Designing a minibinder against a right-handed beta helix region

The target was a right-handed beta helix region from Actinomycetes.

Target sequence: MRPHTPVPLTLAVLCAATLAGPAAAAEPAAAGEVVYTVDSTADLPAARRGSGECRTAAGTCTLRAAVQASNVRPGRIALPEGRFVLTVRPNPALAITPIPDASAGNLAVVRPTTITGAGAGRTVVDANGIDRAFTTTANTTISDLTITGGVTRKRELLFITAGGGVLNSARLTLRRVEVRGNRADYGGGIFNLPGSDLTIEDSVVAGNEAGEAGGIRFDWSGTVRGTRIEGNRAVNPHRITHPASLGGRGGGIDLRGPGPLTIVGSTITGNSATDGGAGINAAPAYLDSVAPPNGGFPLSLVVLRDSTVTGNTGSTDCARAFSWFQVSGGDVDRSCRAGTSGAARPG

Starting binder sequence: MKDYKKLIKKLQKKLSDEELEILLFMLQKIMYKVELASEDGKIDEETKEKFREAFEKILEKIAKGELNYEEAIKILSNIENVDKIIDFFKKF

Computed backbone of the complex, before any changes:
Amino acid sequence: MRPHTPVPLTLAVLCAATLAGPAAAAEPAAAGEVVYTVDSTADLPAARRGSGECRTAAGTCTLRAAVQASNVRPGRIALPEGRFVLTVRPNPALAITPIPDASAGNLAVVRPTTITGAGAGRTVVDANGIDRAFTTTANTTISDLTITGGVTRKRELLFITAGGGVLNSARLTLRRVEVRGNRADYGGGIFNLPGSDLTIEDSVVAGNEAGEAGGIRFDWSGTVRGTRIEGNRAVNPHRITHPASLGGRGGGIDLRGPGPLTIVGSTITGNSATDGGAGINAAPAYLDSVAPPNGGFPLSLVVLRDSTVTGNTGSTDCARAFSWFQVSGGDVDRSCRAGTSGAARPG
Amino acid sequence: MKDYKKLIKKLQKKLSDEELEILLFMLQKIMYKVELASEDGKIDEETKEKFREAFEKILEKIAKGELNYEEAIKILSNIENVDKIIDFFKKF
Repeated sequence: MRPHTPVPLTLAVLCAATLAGPAAAAEPAAAGEVVYTVDSTADLPAARRGSGECRTAAGTCTLRAAVQASNVRPGRIALPEGRFVLTVRPNPALAITPIPDASAGNLAVVRPTTITGAGAGRTVVDANGIDRAFTTTANTTISDLTITGGVTRKRELLFITAGGGVLNSARLTLRRVEVRGNRADYGGGIFNLPGSDLTIEDSVVAGNEAGEAGGIRFDWSGTVRGTRIEGNRAVNPHRITHPASLGGRGGGIDLRGPGPLTIVGSTITGNSATDGGAGINAAPAYLDSVAPPNGGFPLSLVVLRDSTVTGNTGSTDCARAFSWFQVSGGDVDRSCRAGTSGAARPG
Repeated sequence: MKDYKKLIKKLQKKLSDEELEILLFMLQKIMYKVELASEDGKIDEETKEKFREAFEKILEKIAKGELNYEEAIKILSNIENVDKIIDFFKKF
């Protein structure tokens, strides 16, 4: 009878081997996956455009060169900790038809790419006030880094700006990121174009500023999970005669389209807006453009689950026109609950 | 390279600055998908040039009031792949 046997050394060794292995910091790529290992914080373009090689004239692999390389041979970009300050100024001669180019200005991602840093605050992509940080036009995942210093600028041919940190026109996934201290006319942190989708998880969107949508502008669908959206500002210094178009709305979030926008386990606090929805604003983009032929009226849908929407200032926590807020759990302000103006309550 | 400054000025008379910027980004997204399809050997250079011409026609129709912003965005938002893009632009 052996009612108690000491833990076999084999089990203890197996557990210690898995915990003590440093291989987790340098896991090799999966078979067939291209990996661009960034080895310099300098902002330099690839020496040979179109080669698919992450190599600058200095012989280094920079973030910019890695994005250019991944735009030829889609892959994974691995960033070490460090501050990646963008210094290659945008080309103001770009027209409405030019192919997006990561060789200058913002980091334009045009083929499926994964970008992974060493952790928010430890890997910092700083757009340095010269452009937005990223434009994403293909399915992209960005994780474990900070996006800051994005300032969208009027170009010679364009008069407004969108997406201070990120301008997204595809399926974008952000995980464990900080999007902070970015500025634009629309979507200070992030702007999601019609037809796009954003998933943001375990992240922080903070201290971004815009005329509309201080933190995040959604013109389509998205998911916000486990994320703090705080201290973002929507400020409209010009109260122009078109109140549905631009108006200091959506300090944290502005949904201007159908959604669904699903917010789960998240906090939207301390944001501000001058004209409504200091936490969340939701409305269709244009009533005529979203109305079905038989006169029905599609609604913007916001789903709030187990989330906090309180303590937003300058206006109500939520504002809406022809939109539904479906709320379950959490601590949400009364302005965010169903049964208010403009929309039939789902049964 | 065409002189898009004149066309942009005309569009500004029909569109808000927000509408114009969104429209231009949407068209740029689609043109970029067309360029990638060309690089992948799925379309030839003649077809690519027809897309460029169709983009210009869309912008000109909006500038003339023959196509409004909402109609354009609805169409552009529902184009999911290069084959649907090709089918759509054959009409222009």

The structures and binding outcomes described here are all predictions, with no experimental measurements behind them.

1. S77W, in helix 4 of the starting binder, was predicted to bind far worse, so the start remained the current lead. Ser77 had rested against target Pro194 and Trp220, and the mutant could not be placed reliably. Tryptophan was probably too large for the space beside those rings.

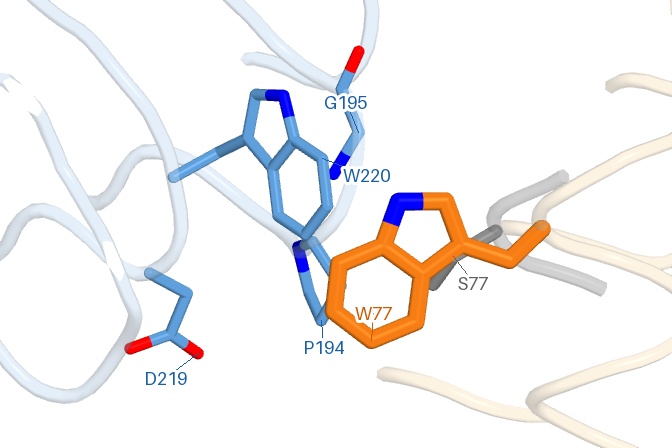
S77W near target Pro194 and Trp220, with the old side chain gray, the new one orange and target residues blue. Only one of the repeated predictions is pictured each time, with dashes for its possible hydrogen bonds; some don't hold up in repeat predictions, and the text doesn't count them.

2. With E21I, in helix 2, the modelled interface improved, and this mutant became the current lead. Glu21 had touched target Ile160 and Thr161 and hydrogen-bonded to the backbone of Thr161 and Ala162. In a shifted pose, isoleucine lay against target Thr161 and Tyr186. Removing a partly buried charge may have outweighed losing the hydrogen bonds.

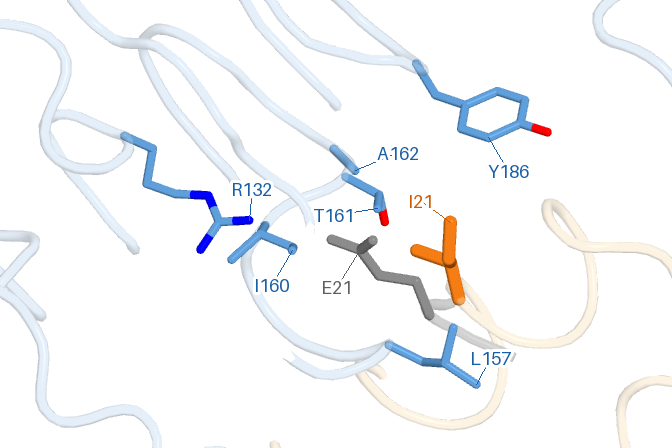
E21I beside target Ile160, Thr161, Ala162 and Tyr186.

3. The mutant K29Q/E35Q/N78S was predicted to bind worse and was dropped. On helix 2, Gln29 met target Thr137 and hydrogen-bonded to Ser169, which lysine had only grazed, while Gln35 kept the contact with target Ile99. Binder position 78, on helix 4, had no lasting partner in either form. The pose moved, but these contacts did not explain the decline.

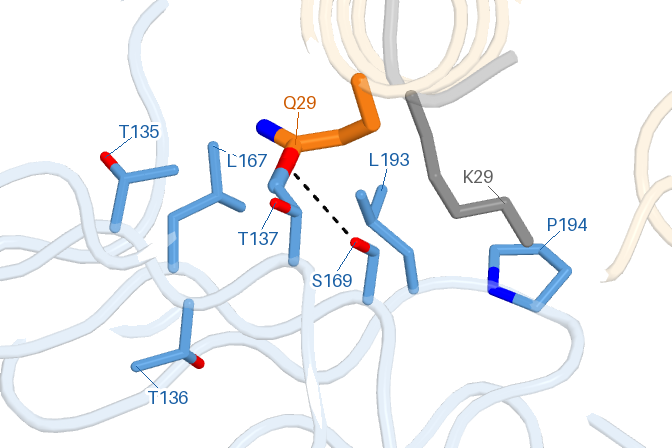
K29Q near target Thr137 and Ser169.

4. Under I8Y/M26W, the modelled interface deteriorated sharply, and no dependable pose emerged. Ile8 on helix 1 had brushed target Ile96 and Leu157, as Met26 on helix 2 had brushed target Leu193 and Pro194. Either aromatic replacement may have been too bulky, and neither was kept.

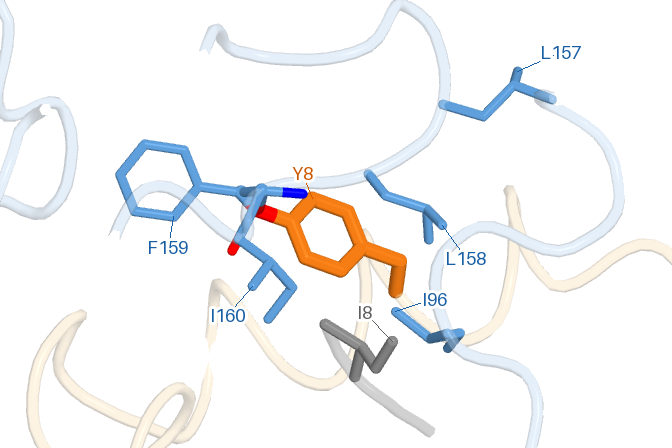
I8Y near target Ile96 and Leu157.

5. Y4W/L36W/N78I was predicted to bind far worse than the current lead. Binder Tyr4 had leaned on target Ile96, and binder Leu36 on target Val110 and Arg111, while binder Asn78 had no steady partner. The tryptophans may have crowded the interface, but the mutant's placement was too uncertain to tell.

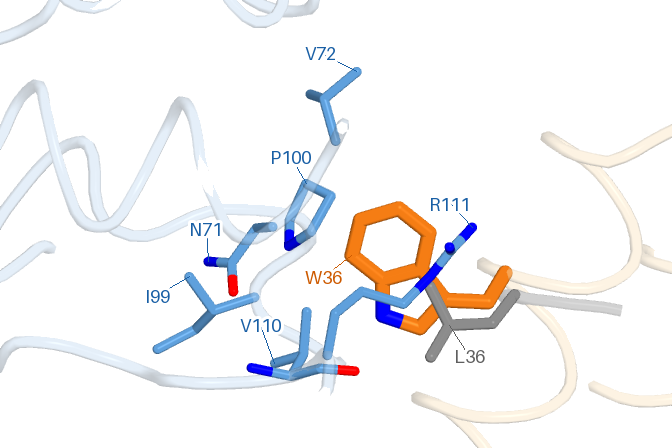
L36W beside target Val110 and Arg111.

6. F25S/E35L/E80I made the modelled interface deteriorate severely, leaving no trustworthy pose. On helix 2, Phe25 had nestled against target Phe159, Leu167 and Leu193, and Glu35 against target Ile99. Glu80, in a binder loop, had made no regular contact. Taking an aromatic ring off a hydrophobic patch was a plausible cause, although F25S was never tested alone.

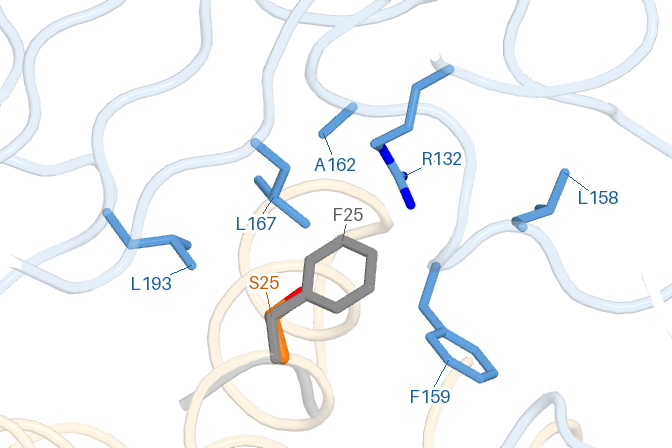
F25S among target Phe159, Leu167 and Leu193.

7. The single mutation I8A was predicted to bind worse and was set aside. Isoleucine had skimmed target Ile96 and Leu157, whereas alanine settled onto Leu157. The binder shifted, however, and its Tyr32 lost target Ile99 and Pro100. The larger side chain on helix 1 may therefore have helped to position helix 2.

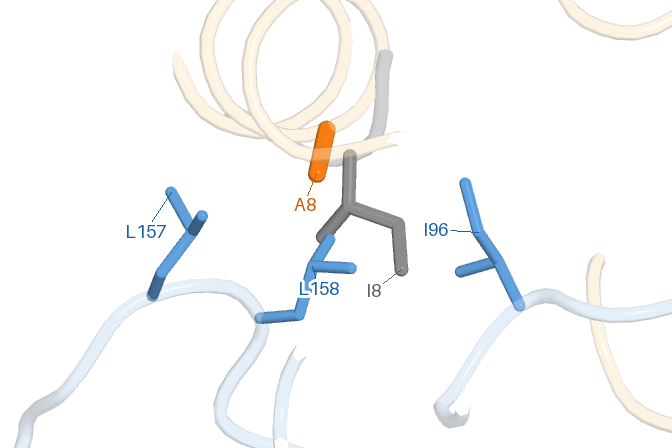
I8A near target Ile96, Leu157 and Leu158, with the old binder laid onto the new pose.

8. L23F/E70S/S77A was predicted to bind better, and all three mutations were carried forward. On helix 4, Ser70 hydrogen-bonded to the backbone of target Tyr286, a residue that glutamate had simply rested against. Ala77 fitted against target Pro194 and Trp220, whereas serine had only grazed Pro194 and Gly195. Binder position 23 had no steady target contact before or after. Small side chains seemed to suit this face of helix 4, though no single mutation could be credited.

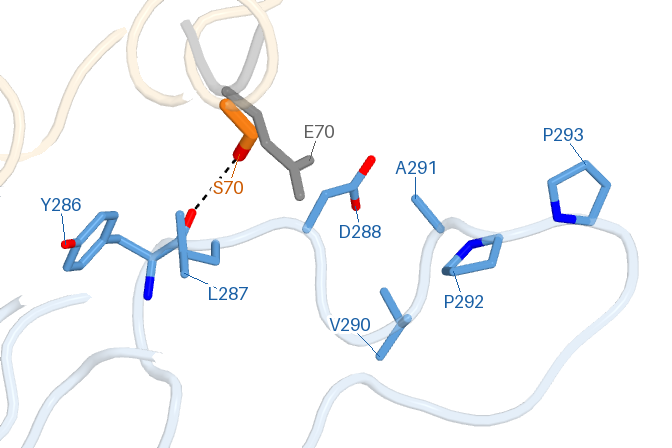
E70S beside target Tyr286, Leu287 and Asp288.

9. After I21Q/L27V, the modelled interface improved, making this mutant the current lead. Ile21 had lain against target Ile160 and Thr161. Glutamine kept the Ile160 contact and hydrogen-bonded to both backbone and side chain of Thr161. As the pose adjusted, binder Phe25 gained target Thr135, Thr137 and Ile160, although binder Asp17 and Tyr32 lost target Ile160 and Val110, respectively. A neutral amide plausibly supplied hydrogen bonds without glutamate's charge, but L27V, which stayed off the interface, may also have contributed.

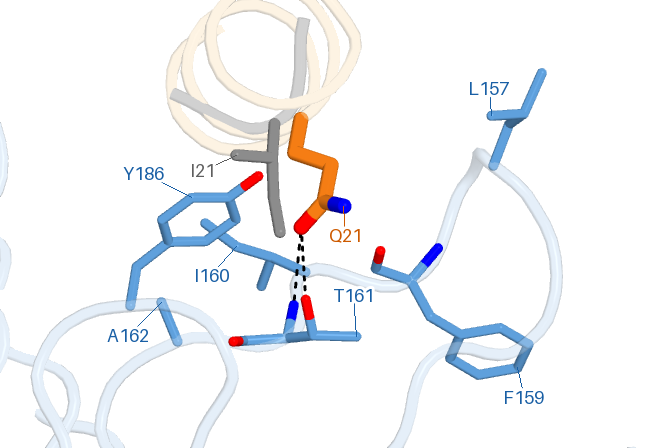
I21Q beside target Ile160 and Thr161.

10. The combination I8V/L15M/I22V was predicted to bind worse and was discarded. In an altered pose, binder position 8 moved from target Leu157 to Leu158, and binder loop position 15 lost its faint touch on target His242. Val22, on helix 2, retained target Leu193 and Pro194 but no longer reached Phe191. Shortening the isoleucines may have loosened hydrophobic packing.

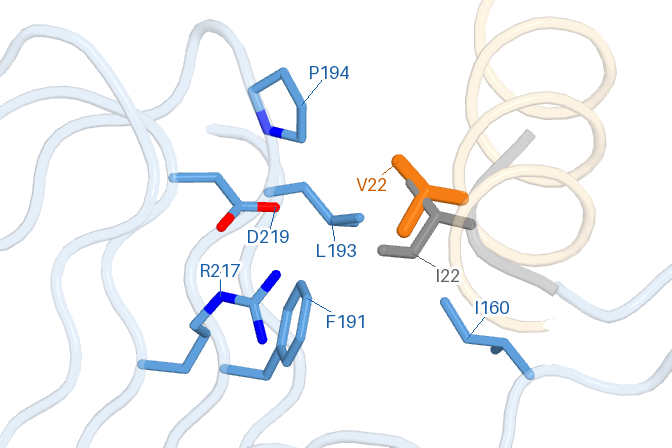
I22V near target Phe191, Leu193 and Pro194.

11. K74R/F89Q left predicted binding about the same, so the current lead stood. Unlike lysine, Arg74 on helix 4 just reached target Pro298, while position 89 on helix 5 engaged nothing on the target in either form.

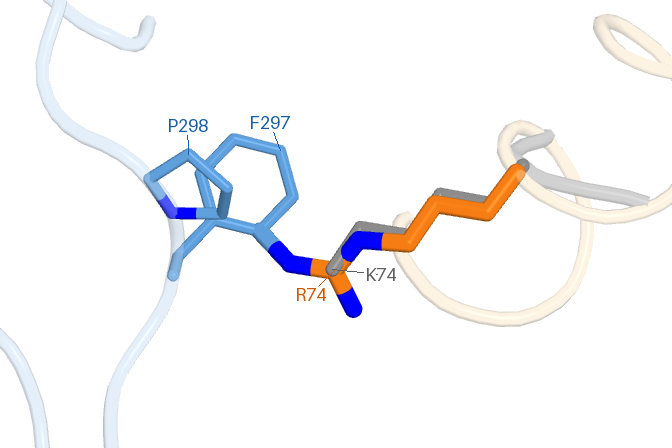
K74R near target Phe297 and Pro298.

12. With K74R alone, the modelled interface was essentially unchanged, and the mutation was not adopted. Neither side chain held a target contact here. Taken with the preceding mutant, this suggested that F89Q was also roughly neutral.

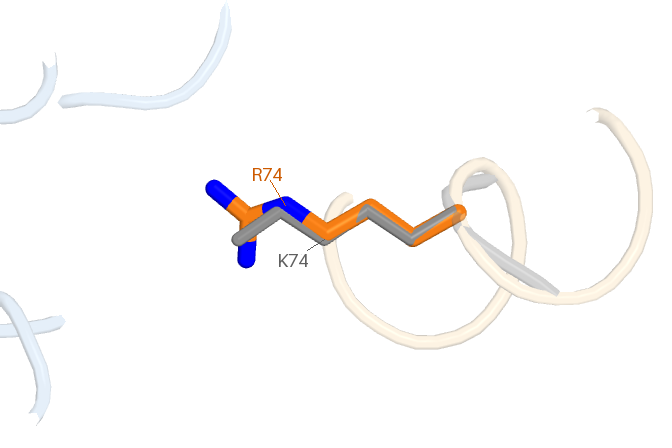
K74R, with no target residue close enough to be drawn.

13. Q12R/D40T was predicted to bind far worse than the current lead. Binder position 12, on helix 1, lost a glancing contact with target Leu157, and Thr40 on helix 2 could not replace aspartate's salt bridge to target Arg111. Among other changes, binder Tyr32, Leu36 and Ser70 lost target Thr137, Ile99 and Tyr286, respectively. The missing charge pair seemed the likelier cause, though it was not isolated.

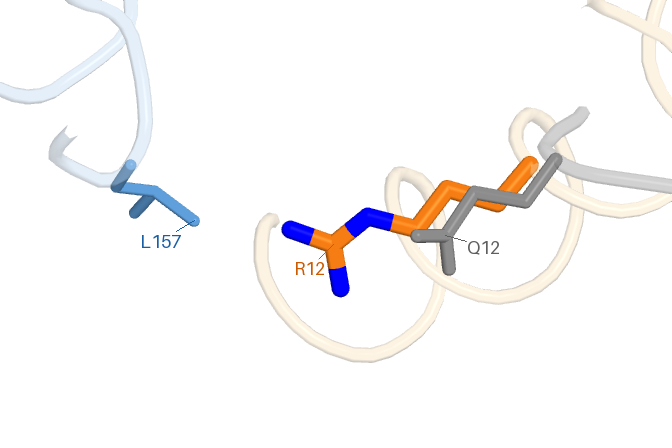
Q12R near target Leu157.

14. With E18W/E19L/S70K, the modelled interface deteriorated greatly. Binder Glu18 had touched target Tyr186 and formed a salt bridge with Arg217, despite the like charge of nearby Glu212. Tryptophan kept Tyr186 and added target His242, Ala244 and Tyr286, but forfeited the bridge. In the shifted pose, binder position 19 brushed target His242 and Leu287 instead of Ala244, and binder position 70 moved from target Tyr286 to Leu287. The added packing apparently could not make up for what was lost.

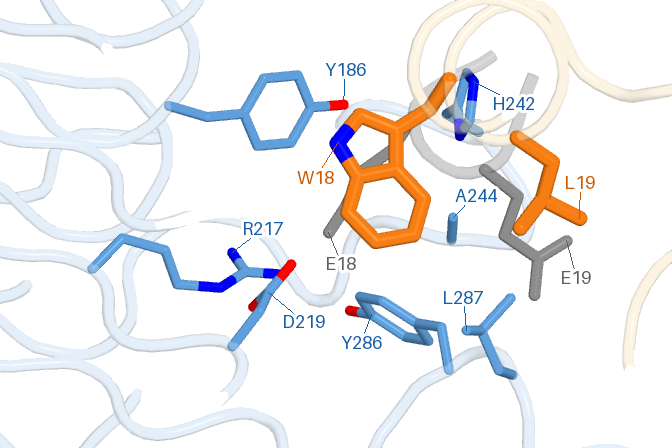
E18W/E19L near target Tyr186, Arg217, His242 and Leu287.

15. The pair I8A/M26K was predicted to bind far worse, and its pose could not be settled. Binder Ile8 had rested on target Leu157, and binder Met26 on target Pro194. I8A alone had cost less in an earlier lead, so placing a charge beside the nonpolar proline ring probably added to the damage.

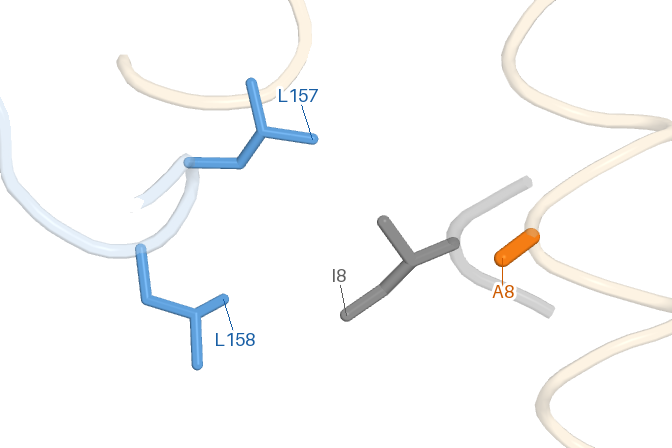
I8A near target Leu157 and Leu158, with the mutant laid onto the earlier design's pose.

16. For Y32I/L36E, both on helix 2, the modelled interface deteriorated. Ile32 kept target Ile99, Pro100 and Thr137 but exchanged Pro98 for Val110. Glu36 gave up leucine's contacts with target Ile99 and Val110 for a salt bridge to Arg111. The pose shifted, pulling binder Phe25 off target Thr135 and Thr137. The new charge pair, and hydrogen bonds gained elsewhere, seemingly did not repay the lost packing.

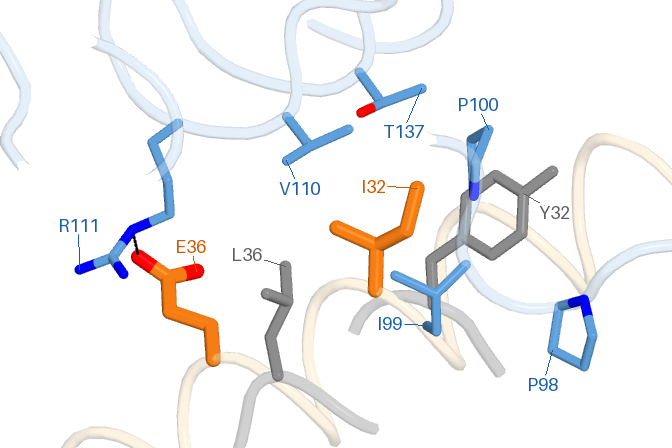
Y32I/L36E near target Pro98, Ile99, Val110 and Arg111.

17. S16E/E18L/L36Y was predicted to bind far worse and was not kept. Binder loop position 16 traded target His242 for a salt bridge with Lys154. Binder Leu18 lay against target Tyr186 and Phe191 but could not pair with Arg217, and binder Tyr36 met target Arg111 instead of Ile99 and Val110. The pose also moved. Losing the Arg217 bridge again accompanied a large decline, suggesting that it mattered.

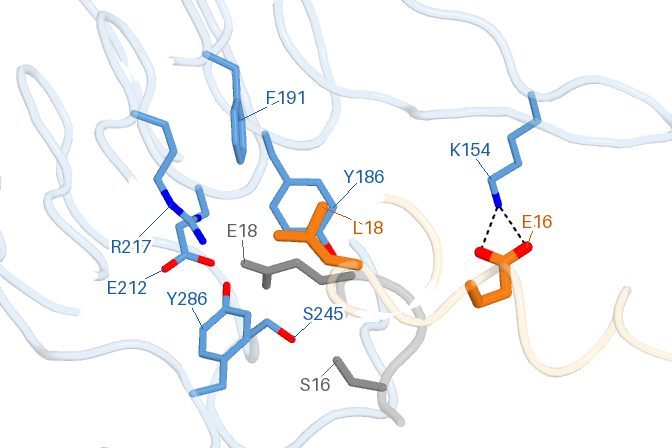
S16E/E18L near target Lys154, Tyr186, Phe191 and Arg217.

The best design was mutant 9, which carried E21Q/L23F/L27V/E70S/S77A relative to the start. It was predicted to bind far better than the starting binder, with a confidently modelled interface.

Final binder sequence: MKDYKKLIKKLQKKLSDEELQIFLFMVQKIMYKVELASEDGKIDEETKEKFREAFEKILEKIAKGELNYSEAIKILANIENVDKIIDFFKKF

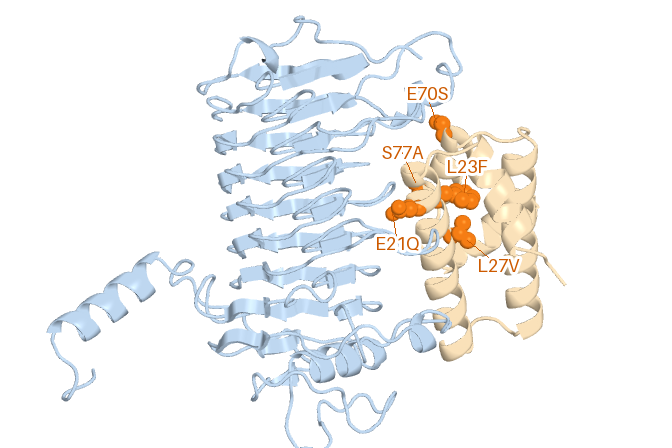
The whole final complex, with the target pale blue, the binder pale orange and side chains that differ from the start as orange spheres.

Against this target, the predictions favored an interface carried by binder helix 2, with a largely hydrophobic middle. Ile22 covered target Phe191, Leu193 and Pro194, Phe25 covered target Ile160, Leu167 and Leu193, and Met26 lay on target Pro194. Further along the helix, aromatic Tyr32 and aliphatic Leu36 met the patch around target Ile99. Acidic binder residues flanked this stretch, with Asp17, Glu18 and Asp40 pairing with target Lys154, Arg217 and Arg111, respectively. Binder position 21 did better uncharged, and best in the design whose glutamine hydrogen-bonded to target Thr161.

On the supporting helices, the predictions favored isoleucine at position 8 against target Leu157, and small residues at 70 and 77 against target Tyr286, Pro194 and Trp220. They disfavored alanine at binder position 8 and tryptophan at 77. With less certainty, because the mutations came in groups, they also argued against shrinking binder residues 22, 25 or 32, adding bulk or charge at 26 or 36, and removing the acids at 18 or 40.